Scientist: The target is a DUF4019 domain-containing protein from Lysobacter: MPGMNISHDAVPHVAALIRAAFRLLEEIDNGRMLDIWERASESARRMVPPQEVATAIVPFRESQGALVSRDWVGARRDPAEPQYLRLTFQSRFAGWVGEEMVTLEQEADGIWRLAGYGVLPADALDA

The starting nanobody, numbered sequentially along its chain, is: QVQLQESGGGLVQPGGSLRLSCAASGTDIEYNLMGWYRQAPGKERELVASIFSGSVTNYAESVEGRFTISRDNVKNTLYLQMNSLKPEDTAMYYCRDLVQLSWGQGTQVTVSS

Computed backbone of the complex, before any changes:
């Protein structure tokens, strides 16, 4: 099923957003989910307080072991909600292989902020 | 190819109850922020409830105490238990995976005397 590709009109910012997502993922690798979620979008923080995100994500990520590789896969944007961008990575840890998703939200000040993090194990991708 | 399929809507009298289900495929909802939204005629789509992890929940003020969001990670299914329904709860209800940015097609809830 075709998803929305990254439009040419949005391309000037995409490389910077991809680099920002890699940096956010590095913070997650280092157990710093609390710090990055404190700077998440207002909407995301209202839905899940930073302490609760860290309590779920830090142990989950630690249980996967050391990063082996992380490769950029692609972006998705819903034209009905253009303030959101989902960035997908193929990630390999010592104990886990699958996709990581980083969701960013552009807030009223024009700044793109973390709005979500999720995973999909490789065996679910093959299903 | 994330798919979210809602069910369980219908016509119910005020004070009644319904349980909505959202079956997910192509995504694993265990660690995703998931939500139920609704859209009444002539209004914008609004967040009704969200759930993160096993028990971190958030509710719109208008439904707090009456609605309960939950999920079953084995069935990969999100639920919304709606009690003490009021006519103003009449809306199309949508399931959303806020990480994948995916919507279901919706299930209609109509509360009328």
């Amino acid at each position: 099923m075709p998803g929305m590709n990254i439009s040419h009109d949005a391309v000037p910012h995409v490389a910077a957003l991809i680099r920002a997502a890699f940096r956010l993922l590095e913070e997650i690798d280092n157990g710093r989910m609390l710090d990055i979620w404190e700077r998440a979008s207002e909407s995301a923080r209202r839905m899940v307080p930073p302490q609760e995100v860290a309590t779920a994500i830090v142990p989950f990520r630690e249980s996967q072991g050391a990063l082996v590789s992380r490769d950029w896969v692609g972006a998705r944007r819903d034209p009905a909600e253009p303030q959101y961008l989902r960035l997908t990575f193929q990630s390999r840890f010592a104990g886990w292989v699958g996709e990581e998703m980083v969701t960013l939200e552009q807030e009223a000040d024009g700044i793109w902020r973390l709005a979500g993090y999720g995973v999909l194990p490789a065996d679910a991708l093959d299903a | 190819q994330v798919q979210l399929q809602e069910s369980g809507g219908g016509l119910v009298q005020p004070g009644g109850s319904l349980r909505l289900s959202c079956a997910a495929s192509g995504t694993d909802i265990e660690y995703n922020l998931m939500g139920w939204y609704r859209q009444a005629p002539g209004k914008e789509r609004e967040l009704v409830a969200s759930i993160f992890s096993g028990s971190v929940t958030n509710y719109a003020e208008s439904v707090e105490g009456r609605f309960t969001i939950s999920r079953d990670n084995v069935k990969n299914t999100l639920y919304l238990q709606m009690n003490s329904l009021k006519p103003e709860d009449t809306a199309m209800y949508y399931c959303r995976d806020l990480v994948q940015l995916s919507w279901g097609q919706g299930t209609q809830v109509t509360v009328s005397s």

Colleague: Every structure and binding outcome here is predicted rather than measured.

Scientist: What happens with the binder's glycine 26 to tryptophan, aspartate 28 to phenylalanine and phenylalanine 52 to leucine?

Colleague: It is predicted to bind far worse, with no reliable pose. Positions 26 and 28 in CDR1 only graze the target, but CDR2's Phe52 rests on target Val48, Val53, Ala56 and Ile57, a hydrophobic patch that leucine may underfill.

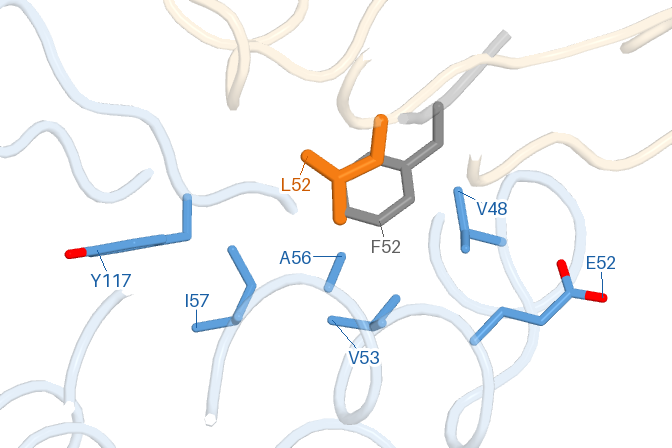
Phenylalanine 52 to leucine near target Val48, Val53 and Ile57, with the old side chain gray, the new orange and target residues blue. Here and below, any dashes link polar atoms that lie close in one sampled model; the text counts only contacts that most of the models share.

Scientist: And aspartate 28 to asparagine, valine 56 to threonine and leucine 98 to phenylalanine?

Colleague: Predicted binding is far worse, and the placement uncertain. Originally Val56 meets target Glu52, and CDR3's Leu98 meets target Met47. Added polarity or bulk could disturb these contacts.

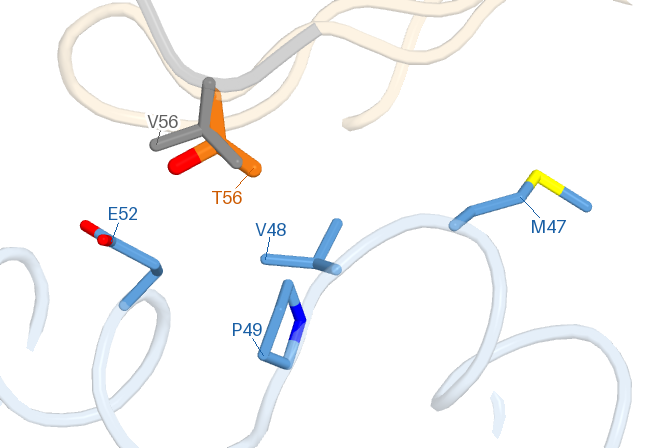
Valine 56 to threonine, overlaid on the earlier pose, near target Glu52.

Scientist: What about leucine 33 to glutamate, phenylalanine 52 to leucine and leucine 101 to glutamate?

Colleague: Far worse, by prediction, with no dependable pose. Leu33 covers target Met47 and Val48, while Leu101 lies against target Tyr84, Leu85, Arg86 and Thr103. Burying charges there is probably costly, though the Phe52 edit could suffice.

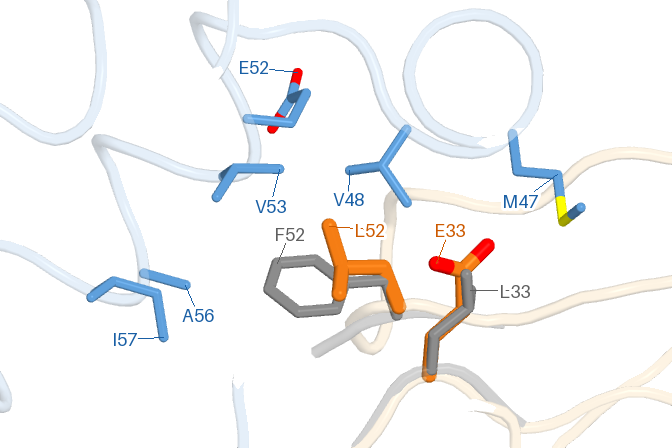
Phenylalanine 52 to leucine and leucine 33 to glutamate, overlaid on the earlier pose, near target Met47 and Val48.

Scientist: Aspartate 28 to glutamate, serine 50 to threonine and leucine 98 to valine?

Colleague: This variant is expected to bind far worse and has no clear placement. Ser50 brushes target Met47 and Leu98 presses against it, so branching near the backbone might fit poorly.

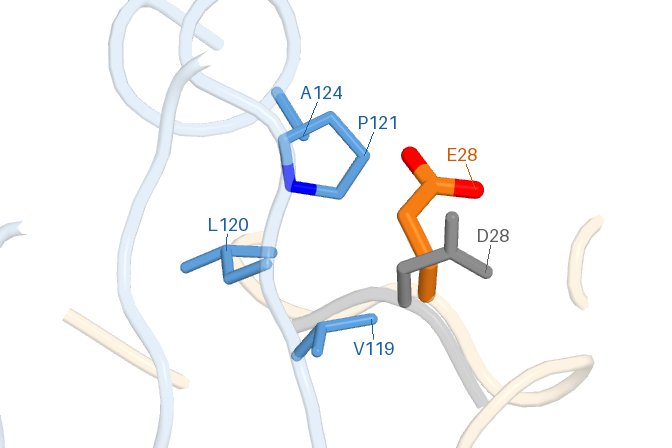
Aspartate 28 to glutamate near target Val119, Leu120 and Pro121.

Scientist: How about glycine 26 to serine, asparagine 32 to aspartate and glutamine 100 to asparagine?

Colleague: Again the prediction is far worse binding, without a trustworthy pose. Gly26 and Asn32 are peripheral, but Gln100 hydrogen-bonds to target Arg86, which the shorter asparagine may not reach.

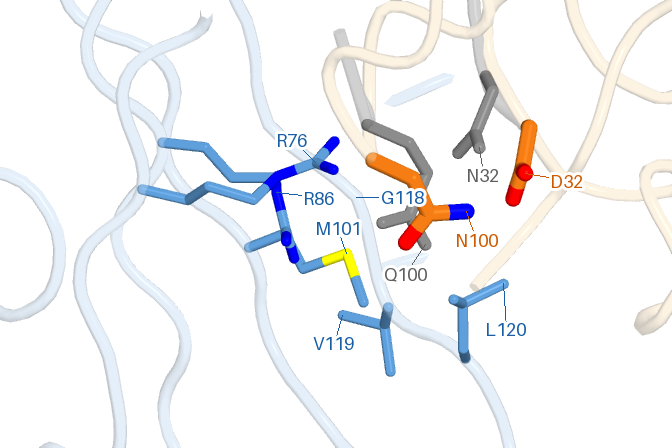
Glutamine 100 to asparagine and asparagine 32 to aspartate near target Arg86 and Val119.

Scientist: Leucine 33 to tyrosine alone?

Colleague: That is predicted to bind far worse, with the pose in doubt. Leucine's space against target Met47 and Val48 is probably too tight for an aromatic ring.

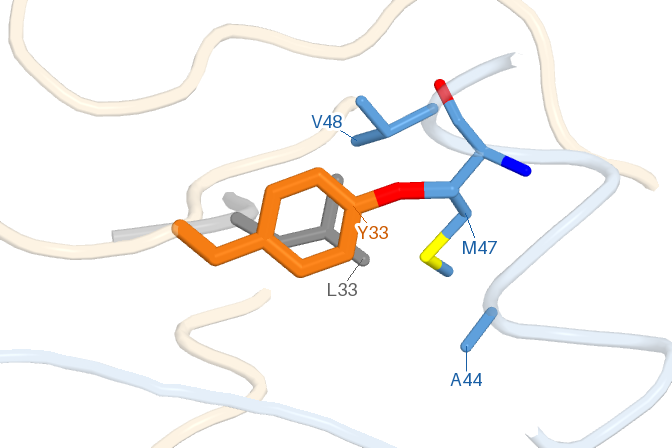
Leucine 33 to tyrosine near target Ala44, Met47 and Val48.

Scientist: Tyrosine 31 to phenylalanine, asparagine 58 to aspartate and valine 99 to glutamate?

Colleague: Modelled binding is far worse, and no convincing complex emerges. Tyr31 contacts target Phe60, and Asn58 target Met47. Val99 nestles against target Met101, Tyr117 and Gly118, with its backbone bonded to target Thr103. That largely nonpolar site seems unsuited to charge.

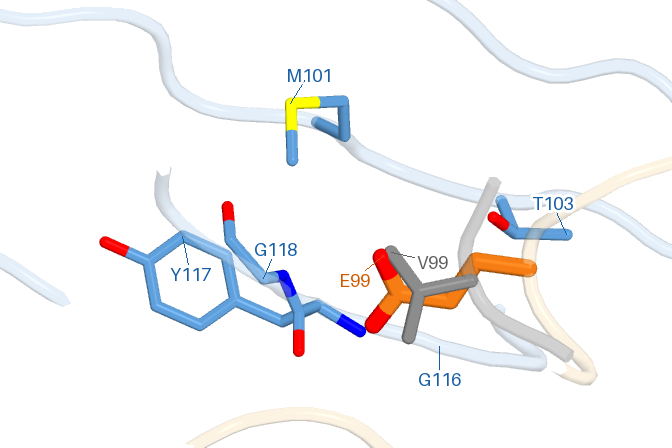
Valine 99 to glutamate, overlaid on the earlier pose, near target Met101 and Tyr117.

Scientist: What does phenylalanine 52 to leucine do by itself?

Colleague: It is enough to make predicted binding far worse and the pose unreliable. The patch around target Val48 and Val53 apparently needs the ring's broad face. The earlier steps containing this edit therefore say little about their other edits.

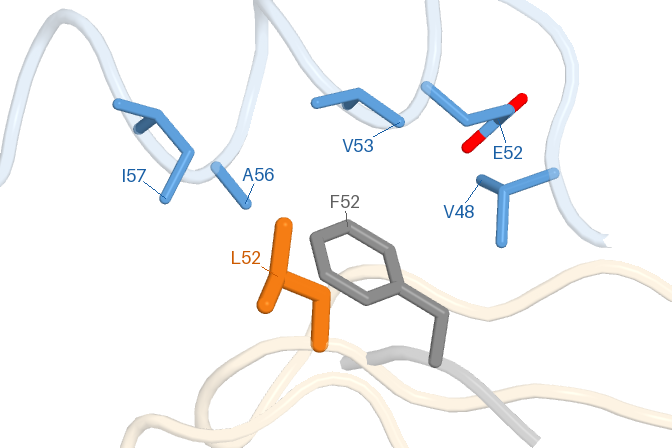
Phenylalanine 52 to leucine near target Val48, Val53, Ala56 and Ile57.

Scientist: And tyrosine 31 to phenylalanine by itself?

Colleague: It too is predicted to bind far worse, with no settled pose. Only a hydroxyl is removed, and Tyr31's contact with target Phe60 doesn't explain why that matters.

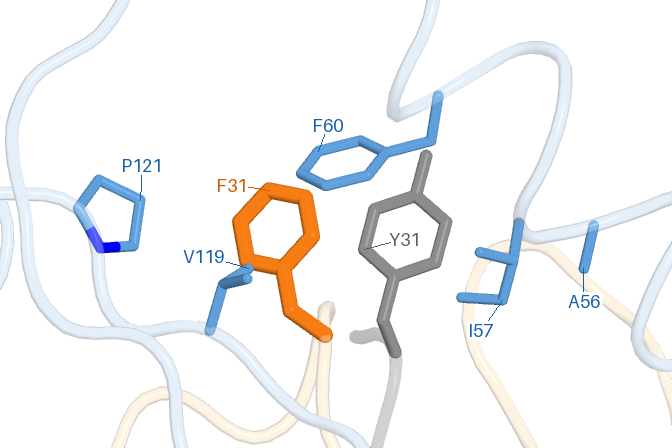
Tyrosine 31 to phenylalanine near target Ile57, Phe60 and Val119.

Scientist: Aspartate 28 to leucine, arginine 96 to tyrosine and leucine 101 to tryptophan?

Colleague: Expected binding is far worse, with no credible placement. Tyrosine cannot keep Arg96's salt bridge to target Glu81, and tryptophan may crowd the site beside target Tyr84.

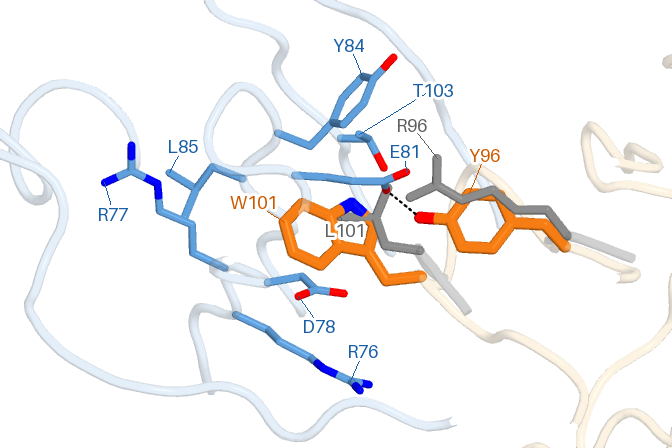
Leucine 101 to tryptophan and arginine 96 to tyrosine near target Glu81 and Tyr84.

Scientist: Just arginine 96 to asparagine?

Colleague: The prediction is far worse binding and an uncertain pose. Asparagine is short and neutral, so this design seems to depend on the salt bridge to target Glu81.

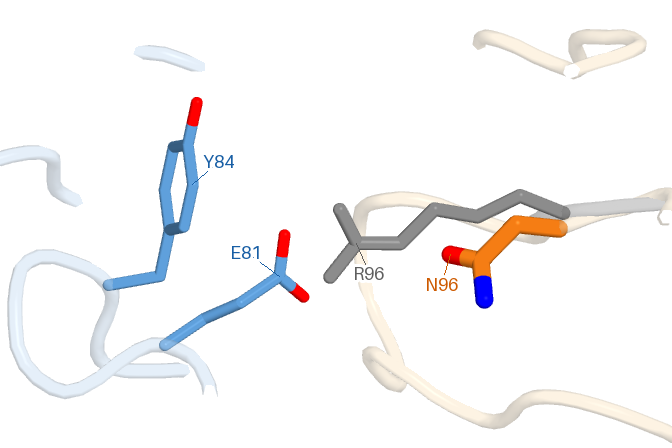
Arginine 96 to asparagine, overlaid on the earlier pose, near target Glu81 and Tyr84.

Scientist: Asparagine 32 to glutamine, leucine 33 to arginine and valine 56 to threonine?

Colleague: It is computed to bind far worse, again without a firm pose. Arginine puts charge where Leu33 meets target Met47 and Val48, a plausible cause. The starting sequence remains the best design so far.

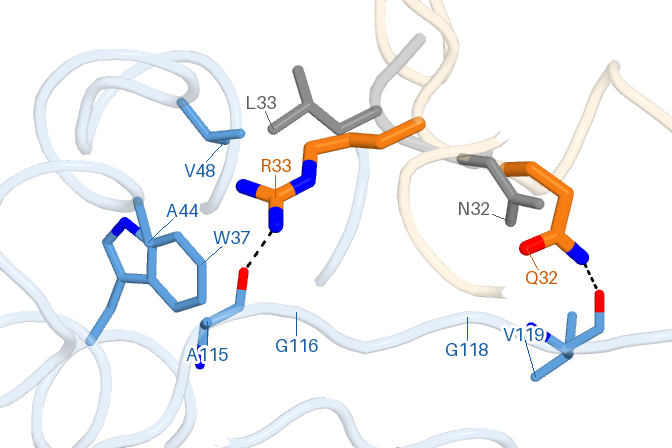
Leucine 33 to arginine and asparagine 32 to glutamine near target Val48 and Gly118.

Scientist: Serine 53 to glycine, valine 56 to phenylalanine and asparagine 58 to arginine?

Colleague: This is predicted to bind better, and all three CDR2 edits carry forward. Phe56 keeps valine's contact with target Glu52 and extends over target Val48 and Pro49. Arg58 still meets target Met47 and adds a hydrogen bond to the backbone of target Arg46. Position 53 skims target Ala56 as before. The gains seem to outweigh lost contacts with target Ile57 and Leu85, though no edit is isolated.

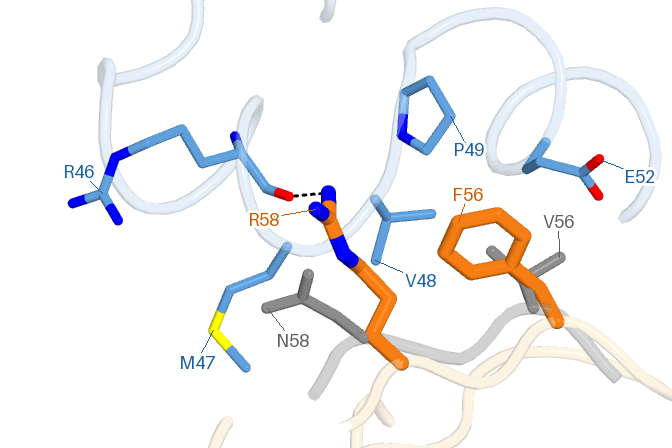
Valine 56 to phenylalanine and asparagine 58 to arginine near target Arg46, Val48 and Pro49.

Scientist: From there, phenylalanine 52 to leucine, arginine 58 to leucine and leucine 101 to tyrosine?

Colleague: Predicted binding becomes far worse, and the pose doubtful. Leucine cannot make Arg58's hydrogen bond to target Arg46, but losing Phe52's ring may be explanation enough.

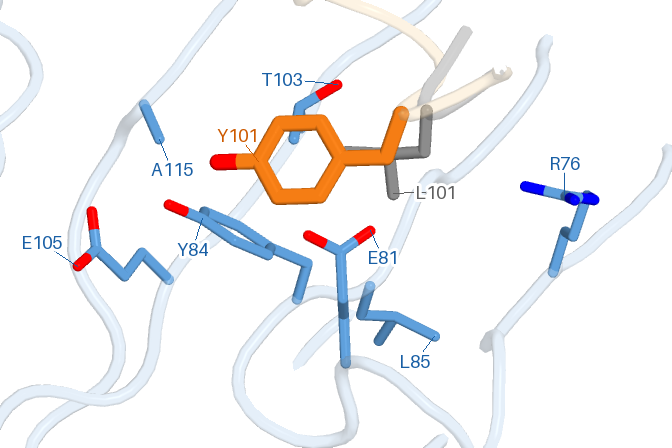
Leucine 101 to tyrosine, overlaid on the earlier pose, near target Arg76 and Tyr84.

Scientist: Aspartate 28 to asparagine, phenylalanine 56 to valine and leucine 98 to proline?

Colleague: It is predicted to bind worse than the best design so far, so these edits are dropped. Pro98 still touches target Met47, but Val56 gives up target Val48 and Pro49, and Asn28 loosens from target Leu120 and Pro121. Arg58 also loses its hold. New contacts elsewhere apparently don't compensate.

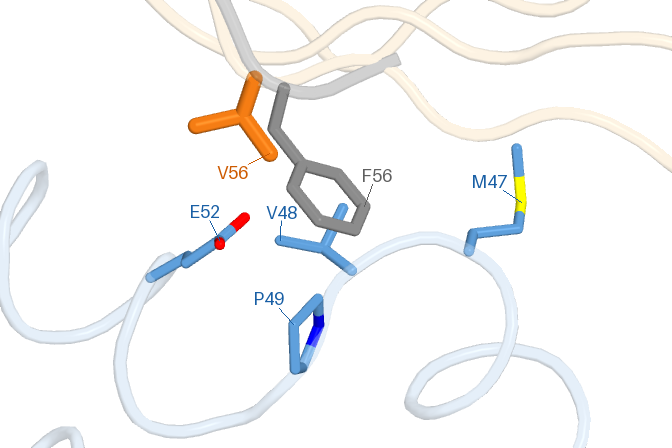
Phenylalanine 56 to valine near target Val48, Pro49 and Glu52.

Scientist: Threonine 27 to tyrosine, valine 99 to tryptophan and leucine 101 to alanine?

Colleague: Far worse binding is predicted, in a different pose. Tyr27 makes no lasting contact. Trp99 reaches target Trp37 and Ile57 but lacks valine's backbone bond to target Thr103, and Ala101 moves from target Tyr84 to target Met47. The original fit probably needs medium-sized side chains at 99 and 101.

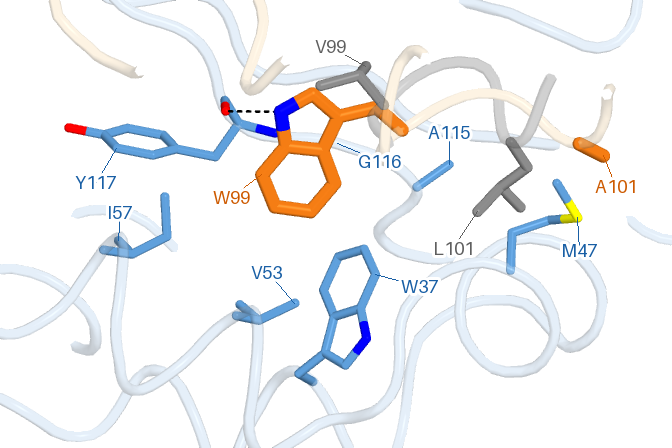
Valine 99 to tryptophan and leucine 101 to alanine, with the old binder overlaid on the new pose, near target Trp37, Met47 and Tyr117.

Scientist: Isoleucine 29 to leucine, arginine 96 to histidine and leucine 98 to arginine?

Colleague: The variant is predicted to bind far better and becomes the best design so far. Arg98 keeps leucine's contact with target Met47, hydrogen-bonds to target Ser43 and Tyr84, and forms a salt bridge with target Glu105. Its long chain suits a site that is both greasy and polar. Leu29 engages target Met101 and Leu120, where isoleucine had no stable contact, and Glu30 pairs backbones with target Val119.

His96 gives up the bridge to target Glu81, and Gln100 lets go of target Arg86. The new contacts may be what makes those losses tolerable, but credit can't be divided among the edits.

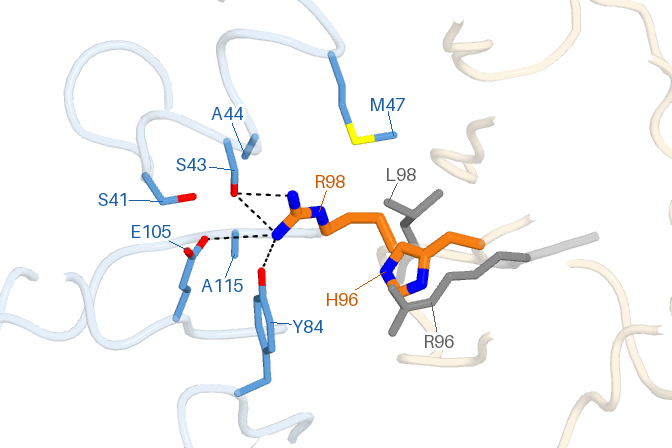
Leucine 98 to arginine and arginine 96 to histidine near target Ser43, Tyr84 and Glu105.

Scientist: And glycine 53 to asparagine?

Colleague: Predicted binding is better, so the edit stays. Glycine has no persistent contact, and asparagine only brushes target Ala56. Elsewhere, Gln1 gains a hydrogen bond to target Arg86 and Leu29 leaves target Leu120. These shifts don't clearly explain the gain.

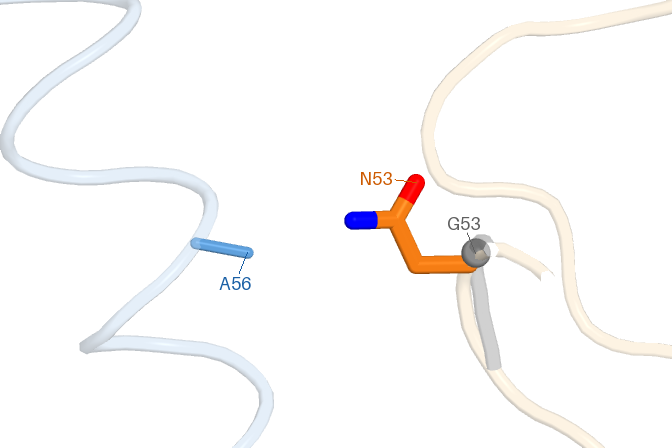
Glycine 53 to asparagine near target Ala56.

Scientist: Which design is best overall?

Colleague: This one, with Leu29, Asn53, Phe56, Arg58, His96 and Arg98. It is predicted to bind far better than the start, with a confidently modelled interface: QVQLQESGGGLVQPGGSLRLSCAASGTDLEYNLMGWYRQAPGKERELVASIFNGSFTRYAESVEGRFTISRDNVKNTLYLQMNSLKPEDTAMYYCHDRVQLSWGQGTQVTVSS

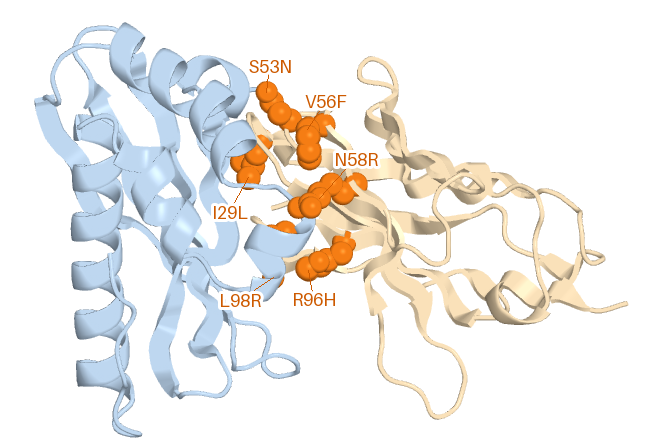
The final complex, with the target pale blue, the binder pale orange and side chains differing from the start as orange spheres.

Scientist: So what does this target want from a binder?

Colleague: The predictions favor hydrophobic cover over the target surface from Met47 to Phe60: leucine at binder position 33, phenylalanine at 52 and 56, and tyrosine at 31. Along the target's strands, they favor medium-sized nonpolar side chains at 29, 99 and 101, with backbone hydrogen bonds to target Thr103 and Val119. Arginine suits 58, reaching the backbone of target Arg46, and 98, reaching target Glu105, although these preferences come from combined edits. Asparagine is favored over glycine at 53.

The predictions argue against shrinking Phe52, removing Tyr31's hydroxyl, putting tyrosine at 33, or dropping Arg96's salt bridge without compensating contacts. Less certainly, they disfavor charges or large rings at 99 and 101, and charges at 33.